The target is Gp076, or possibly one domain of it: MITAPISVPISKNKSLALNLNIYRNAHYQSLNKAKVNFKEAMREQIEPLTAMTTITVRYVLFVGSRRLTDVANVCTVVDKFFMDALVEFGKLPDDNYVHLPKVIYEFGGYDKENPRVEIYIEETQ

The starting design is a 64-residue minibinder: DLKKTVDNTKGMIDILKRQLAHIKAQMGDSAYLQKRFANLARMLAKFEIDYEEYRAAYNEQQAQ

This is the structural model for those sequences.
Amino acid sequence: MITAPISVPISKNKSLALNLNIYRNAHYQSLNKAKVNFKEAMREQIEPLTAMTTITVRYVLFVGSRRLTDVANVCTVVDKFFMDALVEFGKLPDDNYVHLPKVIYEFGGYDKENPRVEIYIEETQ
Amino acid sequence: DLKKTVDNTKGMIDILKRQLAHIKAQMGDSAYLQKRFANLARMLAKFEIDYEEYRAAYNEQQAQ
């Protein structure tokens, strides 16, 4: 089981929330920093993975507040950043439907102390 | 940097299109998944409008 953050630091005192509205409106420098810091936060969990050819991925969102959030708004950005990281670390050849025949976004619940996305990878033949 | 903004917008369009294809393949008669498809398609339309604007601005910058 892999765990991803739903916000990442972009400067000493500022973090960027990972959702489609923020992604659409953020300055490119902030998005670049967020992607780099996401990748670094994930390094210890991704580097040990055996390289894979075809996978099914399930993203399970745990939110830190009871504000209503569309699961896909958060999971789509986490999905993009995580898949970019997998490819960059050489763990998946590409993130197209040949290598990713199924991607599922789910709501996991509320966890004020540890908002996150849990990522479940199943290798398929 | 307009080039990086264009690239970031295009990258998200690509992932949205992929996810819409995945949902379409799974959704059948599921009202839940059909609603998710509609919501993401609406977001894709917003990104595509943004991309057209950013790309046009970048192209004009290069012509000067």
């Amino acid at each position: 089981m892999i765990t991803a953050p739903i916000s990442v630091p972009i400067s000493k005192n500022k973090s960027l929330a990972l959702n489609l509205n923020i992604y659409r409106n953020a300055h490119y420098q902030s998005l670049n920093k967020a992607k780099v810091n996401f990748k670094e936060a994930m390094r210890e969990q991704i580097e040990p993975l055996t390289a894979m050819t075809t996978i099914t991925v399930r993203y399970v969102l745990f939110v830190g507040s009871r504000r209503l959030t569309d699961v896909a708004n958060v999971c789509t950005v986490v999905d993009k950043f995580f898949m970019d990281a997998l490819v960059e670390f050489g763990k998946l050849p590409d993130d197209n439907y040949v290598h990713l025949p199924k991607v599922i976004y789910e709501f996991g619940g509320y966890d004020k102390e540890n908002p996150r996305v849990e990522i479940y990878i199943e290798e398929t033949q | 940097d307009l080039k990086k903004t264009v690239d970031n917008t295009k990258g998200m369009i690509d992932i949205l299109k992929r996810q819409l294809a995945h949902i379409k393949a799974q959704m059948g008669d599921s009202a839940y998944l059909q609603k998710r498809f509609a919501n993401l398609a609406r977001m894709l339309a917003k990104f595509e409008i943004d991309y057209e604007e950013y790309r046009a601005a970048y192209n004009e910058q290069q012509a000067q």

Two binder helices lie across the site. Binder M12, L16, M43 and F47 cover a largely nonpolar patch on the target's helices, including L20, Y23, T76 and V77. On one side, the binder's N-terminus meets target Y28. On the other, binder R18, Q19, H22 and R36 reach a region that includes the target's acidic D79 and D95 and a strand carrying V103 and Y105.

All structures and binding effects here are predicted, and none is measured. Each mutant is made from and compared with the best design so far, called the parent sequence.

## Mutant 1: Q19R

With Q19R in the first helix, the design is about as likely to bind as before, by the model. The glutamine hydrogen-bonds to the backbone of target V103 and rests against Y105. Arginine touches both and forms a salt bridge with target D79, while binder R18 gains one with target D95. The new charge pairs may simply offset the lost hydrogen bond. The parent sequence stays.

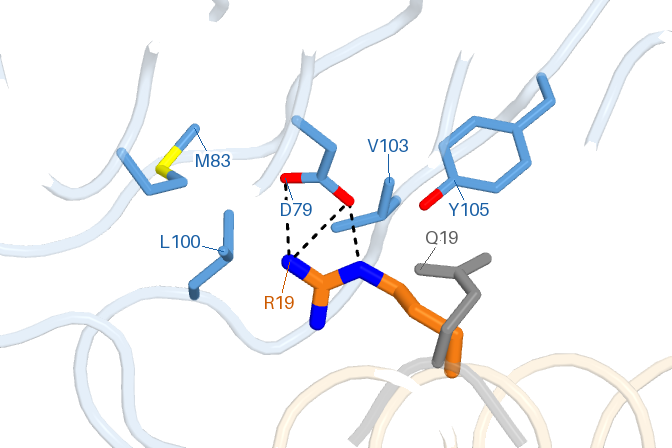
Q19R is shown near target D79, V103 and Y105, with the old side chain gray, the new one orange and target residues blue. Only one of the repeated predictions is pictured each time, with dashes for its possible hydrogen bonds; the description keeps to bonds found in a majority of the models.

## Mutant 2: M12N

M12N, in the first helix, is expected to make a far weaker binder and is dropped. Methionine lies against target L20, Y23, V77 and K80, whereas the mutant cannot be placed reliably on the target. Asparagine is shorter and polar, so it probably leaves this greasy surface poorly covered.

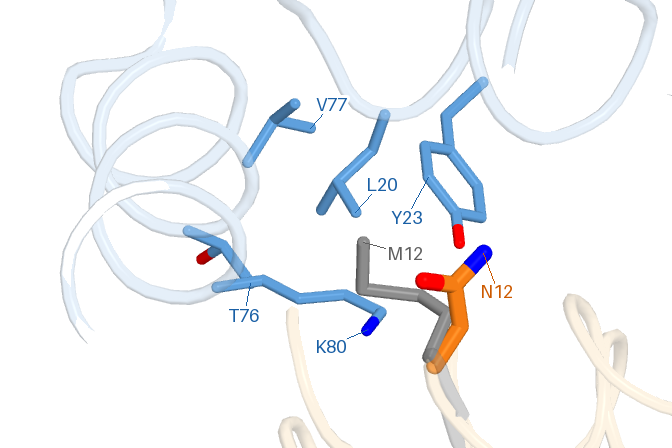
M12N is overlaid on the parent's pose among target L20, Y23, V77 and K80.

## Mutant 3: M12Q/I15K

By the model, the first-helix pair M12Q/I15K is much less likely to bind. In the parent, M12 covers the nonpolar patch and I15 leans on target K80; the mutant has no dependable bound structure. Glutamine brings a polar amide to the patch, and lysine puts a positive charge near another. Either could be responsible, and neither is kept.

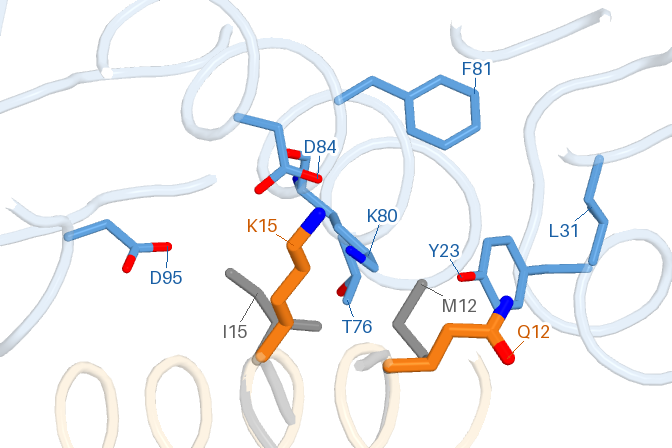
M12Q/I15K is laid onto the parent's pose near target Y23, T76 and K80.

## Mutant 4: D1E

Swapping the N-terminal residue, D1E, leaves expected binding strength about the same. Aspartate touches target Y28 and hydrogen-bonds to it through the binder's backbone. Glutamate keeps the touch without the bond, and binder R18 gains a salt bridge to target D95. Lengthening this acid seems to matter little, and the swap is not adopted.

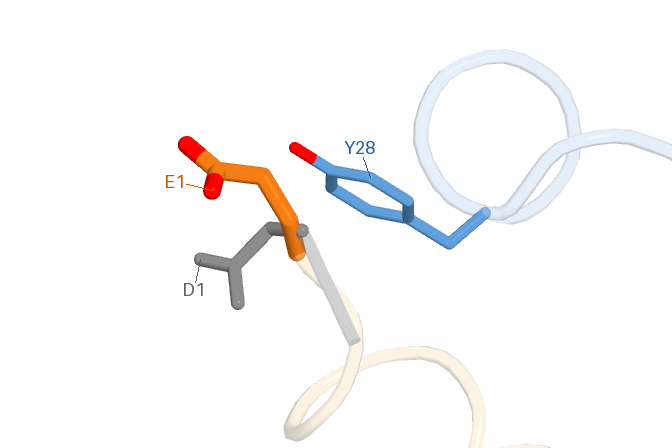
D1E is shown beside target Y28.

## Mutant 5: D1G/K4E

D1G/K4E is expected to be a stronger binder and becomes the parent sequence. Both old residues, at the tip and the start of the first helix, lie against target Y28. Now the backbone of G1 hydrogen-bonds to target N32, and E4 just grazes target N32 and K35. Binder T5 takes up contact with Y28, while binder N8 trades its bond to target Y23 for one to K35.

Glycine's flexibility may let the tip resettle, and an acid may suit the neighbourhood of target K35 better than a lysine does. The two contributions cannot be separated.

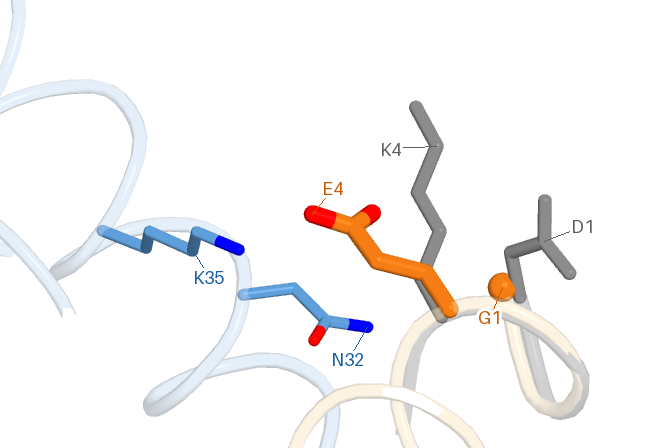
D1G/K4E is shown near target N32 and K35, with the old binder laid onto the new pose.

## Mutant 6: N8Q/L16K

Two first-helix swaps, N8Q/L16K, make binding far less likely, by the model, and are discarded. In the parent, N8 hydrogen-bonds to target K35 and L16 sits against target T76. No trustworthy placement emerges for the mutant. Burying a charge where leucine sat is a plausible cause, although the longer amide at position 8 may contribute.

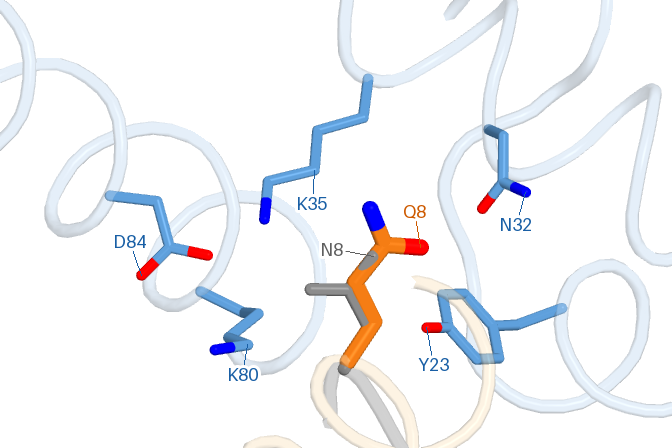
N8Q is overlaid on the parent's pose near target Y23, N32, K35 and K80.

## Mutant 7: G1V

A weaker binder is expected from G1V, so glycine stays. Its backbone bond to target N32 disappears in the mutant, and valine finds no lasting contact. Binder T5 also leaves target Y28, and binder N8 shifts from target K35 to Y23 and N32. A branched side chain may restrict the tip in a way glycine does not.

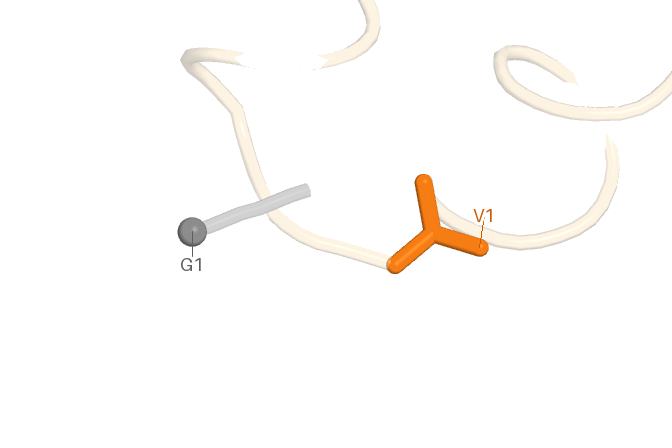
G1V is shown with the old binder laid onto the new pose.

## Mutant 8: I15H

I15H, midway along the first helix, is more likely to bind, by the model, and is carried forward. Isoleucine only rests against target T76 and K80. Histidine keeps those contacts, adds target D79 and hydrogen-bonds to the backbone of T76 and K80. Its ring can both pack and make polar bonds, which seems to suit this border between nonpolar and charged surface. At the tip, binder G1 and E4 now engage target Y28.

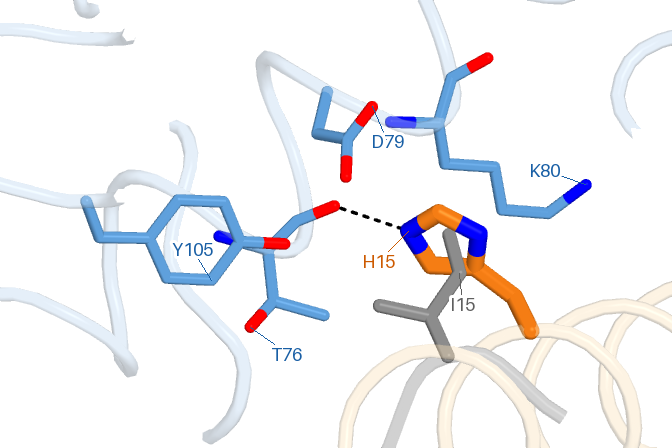
I15H is shown with target T76, D79, K80 and Y105.

## Mutant 9: E4L/R36W

The mutant E4L/R36W is expected to be a much weaker binder and is set aside. Leucine touches target Y28 as glutamate does. On the second helix, R36 lies against target A72 and Y105 and hydrogen-bonds to the Y105 backbone; tryptophan keeps the packing and adds target V71, but loses the bond. These modest contact changes do not readily explain so large a drop. The rigid ring may fit poorly, or the acid at position 4 may be missed.

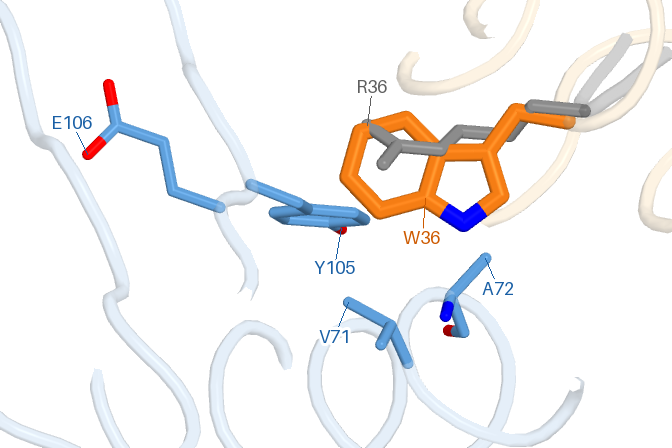
R36W is shown with target V71, A72, Y105 and E106.

## Mutant 10: M12I/F47A

With M12I/F47A, one swap on each helix, the design is far less likely to bind, by the model. Both original residues cover target L20 and Y23, and F47 also meets target R24. The mutant's position on the target is uncertain. Alanine removes a whole ring and isoleucine replaces a flexible chain with a branched one, suggesting that the patch needs size and shape as well as nonpolar character. The parent sequence is unchanged.

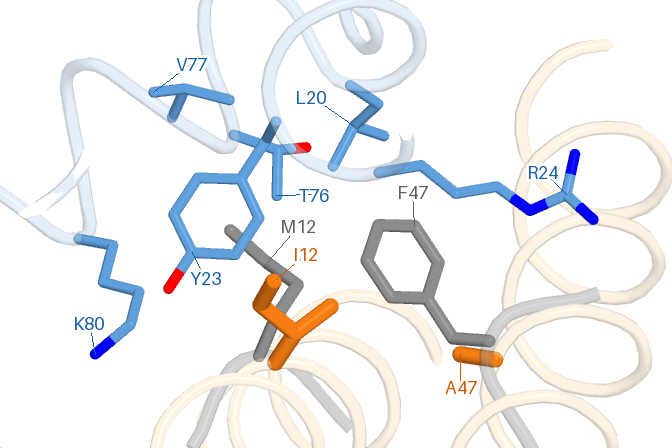
M12I/F47A is laid onto the parent's pose near target L20, Y23, R24 and K80.

## Mutant 11: H22K/F47V

H22K/F47V gives what is expected to be a far weaker binder, and neither swap is retained. Late in the first helix, H22 lies along target P101, K102 and V103; lysine exchanges that packing for a hydrogen bond to the backbone of target L100. Valine holds none of F47's contacts with target L20, Y23 and R24. Each swap removes a ring from the interface, so either may account for the loss.

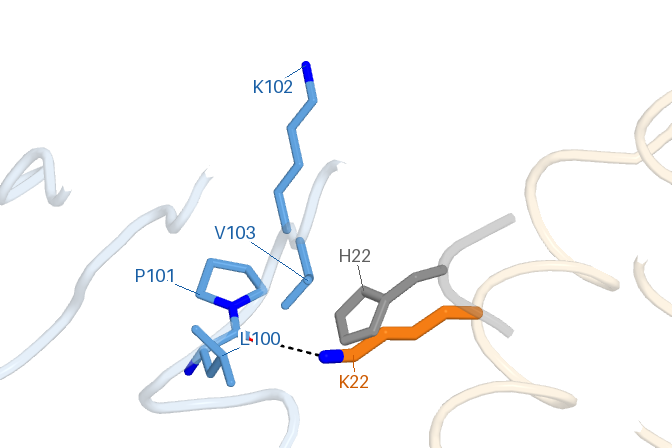
H22K is shown beside target L100, P101, K102 and V103.

## Mutant 12: Q19R/R36M

By the model, Q19R/R36M is more likely to bind, making it the new parent sequence. Position 19 gives up a hydrogen bond to target Y105 for a salt bridge with target D79 and contact with V103. M36 keeps arginine's packing against target A72 and Y105 without its bond to the Y105 backbone, which binder Y32 now supplies.

Q19R alone was neutral in an earlier parent, so the gain may come from R36M, from the combination or from the changed background. A slim, uncharged chain at position 36 appears able to do the packing.

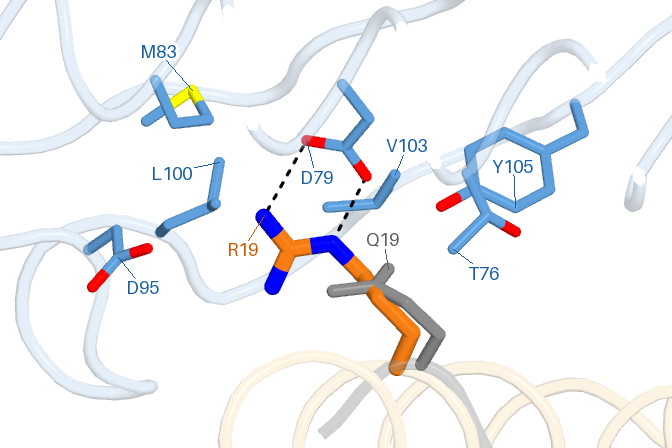
Q19R is shown among target D79, D95, V103 and Y105.

## Mutant 13: G1L/T5M

Near the N-terminus, G1L/T5M is expected to yield a weaker binder and is not kept. Leucine loses glycine's backbone bond to target Y28 and only brushes that residue, while methionine makes fuller contact with Y28 than threonine does. As with G1V, a bulky nonpolar first residue may be unwelcome, though T5M could share the cost.

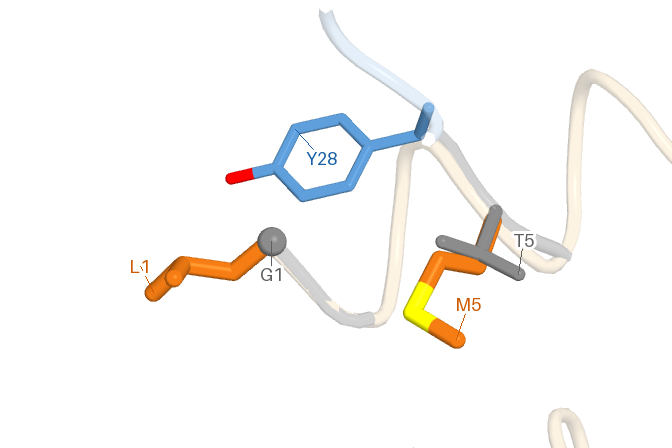
G1L/T5M is shown next to target Y28.

## Mutant 14: T5S/R18K

The first-helix swaps T5S/R18K leave the design about equally likely to bind, by the model. Serine, like threonine, hardly reaches target Y28, and lysine preserves arginine's salt bridge with target D95. Position 18 appears to accept either positive side chain. The parent sequence stands.

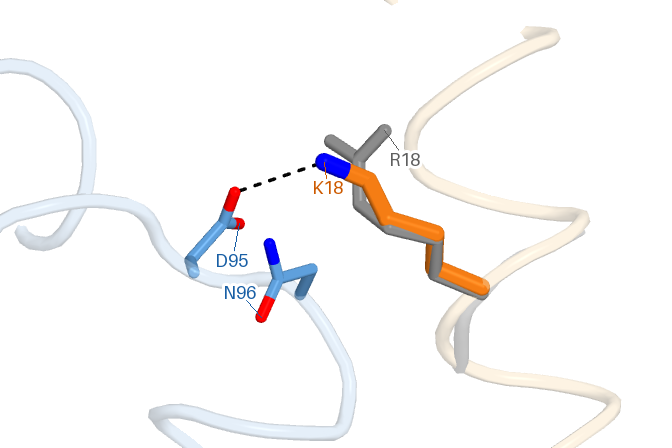
R18K is shown near target D95 and N96.

## Mutant 15: M12W/K46Q

M12W/K46Q is less likely to bind, by the model, and goes no further. Tryptophan keeps methionine's contacts with target L20, Y23 and K80 and adds V77. On the second helix, glutamine still touches target R24 while removing a positive charge beside it. Both look reasonable locally, but binder G1 and N8 lose their hydrogen bonds to target Y28, Y23 and N32. Perhaps the large ring displaces the start of the first helix, though neither swap is tested alone.

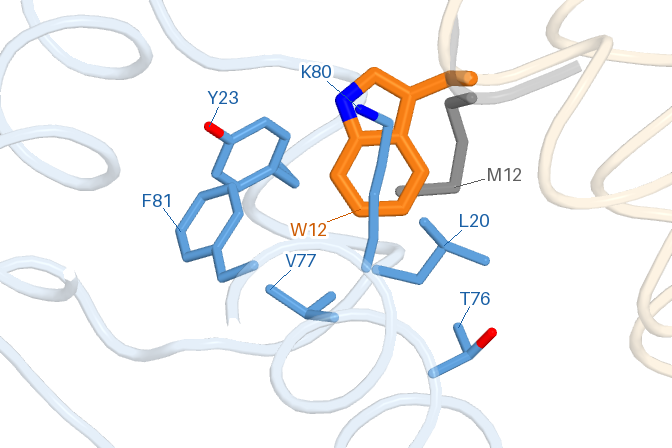
M12W is shown among target L20, Y23, V77 and K80.

## Mutant 16: N8Y

N8Y, early in the first helix, is expected to be neither a clearly stronger nor a clearly weaker binder. Asparagine hydrogen-bonds to target N32 and, through its backbone, to target Y23. Tyrosine keeps a bond to N32 and lies against target Y28, L31 and N32, but lacks the Y23 bond. The gains and losses may cancel, and N8 remains.

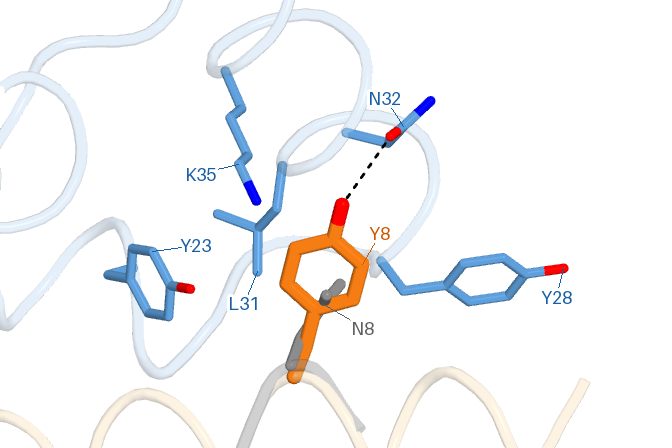
N8Y is shown with target Y23, Y28, L31 and N32.

## Mutant 17: G11Y

Adding a ring to the first helix with G11Y leaves the design about as likely to bind, by the model. Glycine and tyrosine both merely skim target K80, so the extra bulk seems to find nothing to engage. The swap is not taken up.

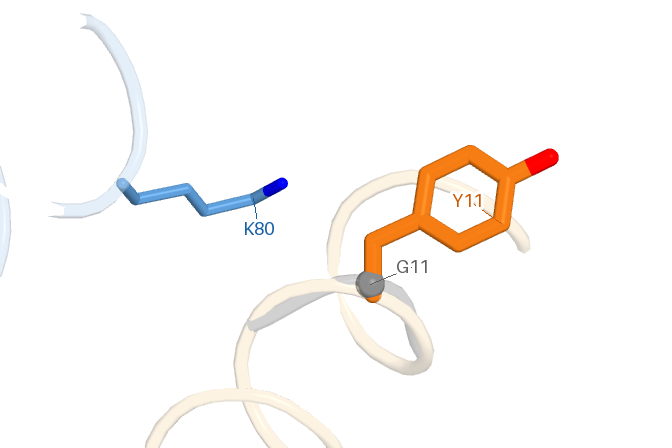
G11Y is shown beside target K80.

## The final design

The best design is mutant 12, which carries D1G/K4E/I15H/Q19R/R36M relative to the start. It is expected to be a far stronger binder than the starting design, and its interface is predicted with confidence.

Its sequence is: GLKETVDNTKGMIDHLKRRLAHIKAQMGDSAYLQKMFANLARMLAKFEIDYEEYRAAYNEQQAQ

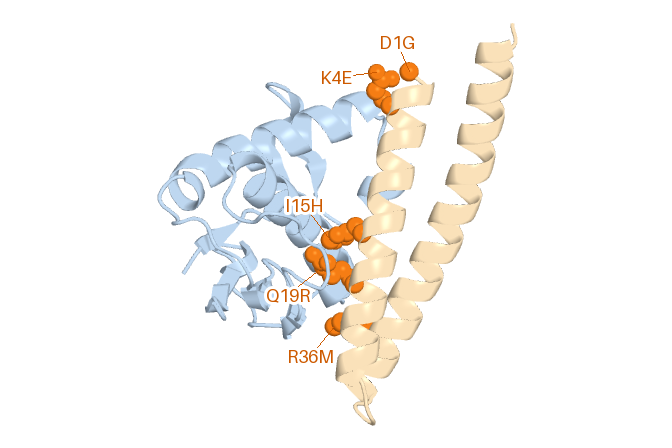
The final complex is shown with the target pale blue, the binder pale orange and the side chains that differ from the start as orange spheres.

## What this target wants

The predictions favor a nonpolar centre over target L20 and Y23, built from binder M12 and F47 with L16 and M43 alongside. The evidence is clearest for methionine at position 12, since positions 16 and 47 change only in double mutants and M43 is never varied.

Around that centre, they favor side chains that combine packing with polar bonds: histidine at binder position 15 against target T76, D79 and K80, and histidine at 22 beside the target's strand. Positive residues at binder positions 18 and 19 pair with target D95 and D79. In combination with R19, a flexible methionine at 36 suits target A72 and Y105. At the binder's tip, glycine at 1 together with glutamate at 4 is preferred.

The predictions argue against a small polar residue at binder position 12 and a bulky nonpolar one at 1. With less certainty, because the swaps come in pairs, they also disfavor lysine at 15, 16 or 22, a small residue at 47, and tryptophan at 12 or 36. Tyrosine at 8 or 11 is tolerated, but the added size brings no predicted gain in binding.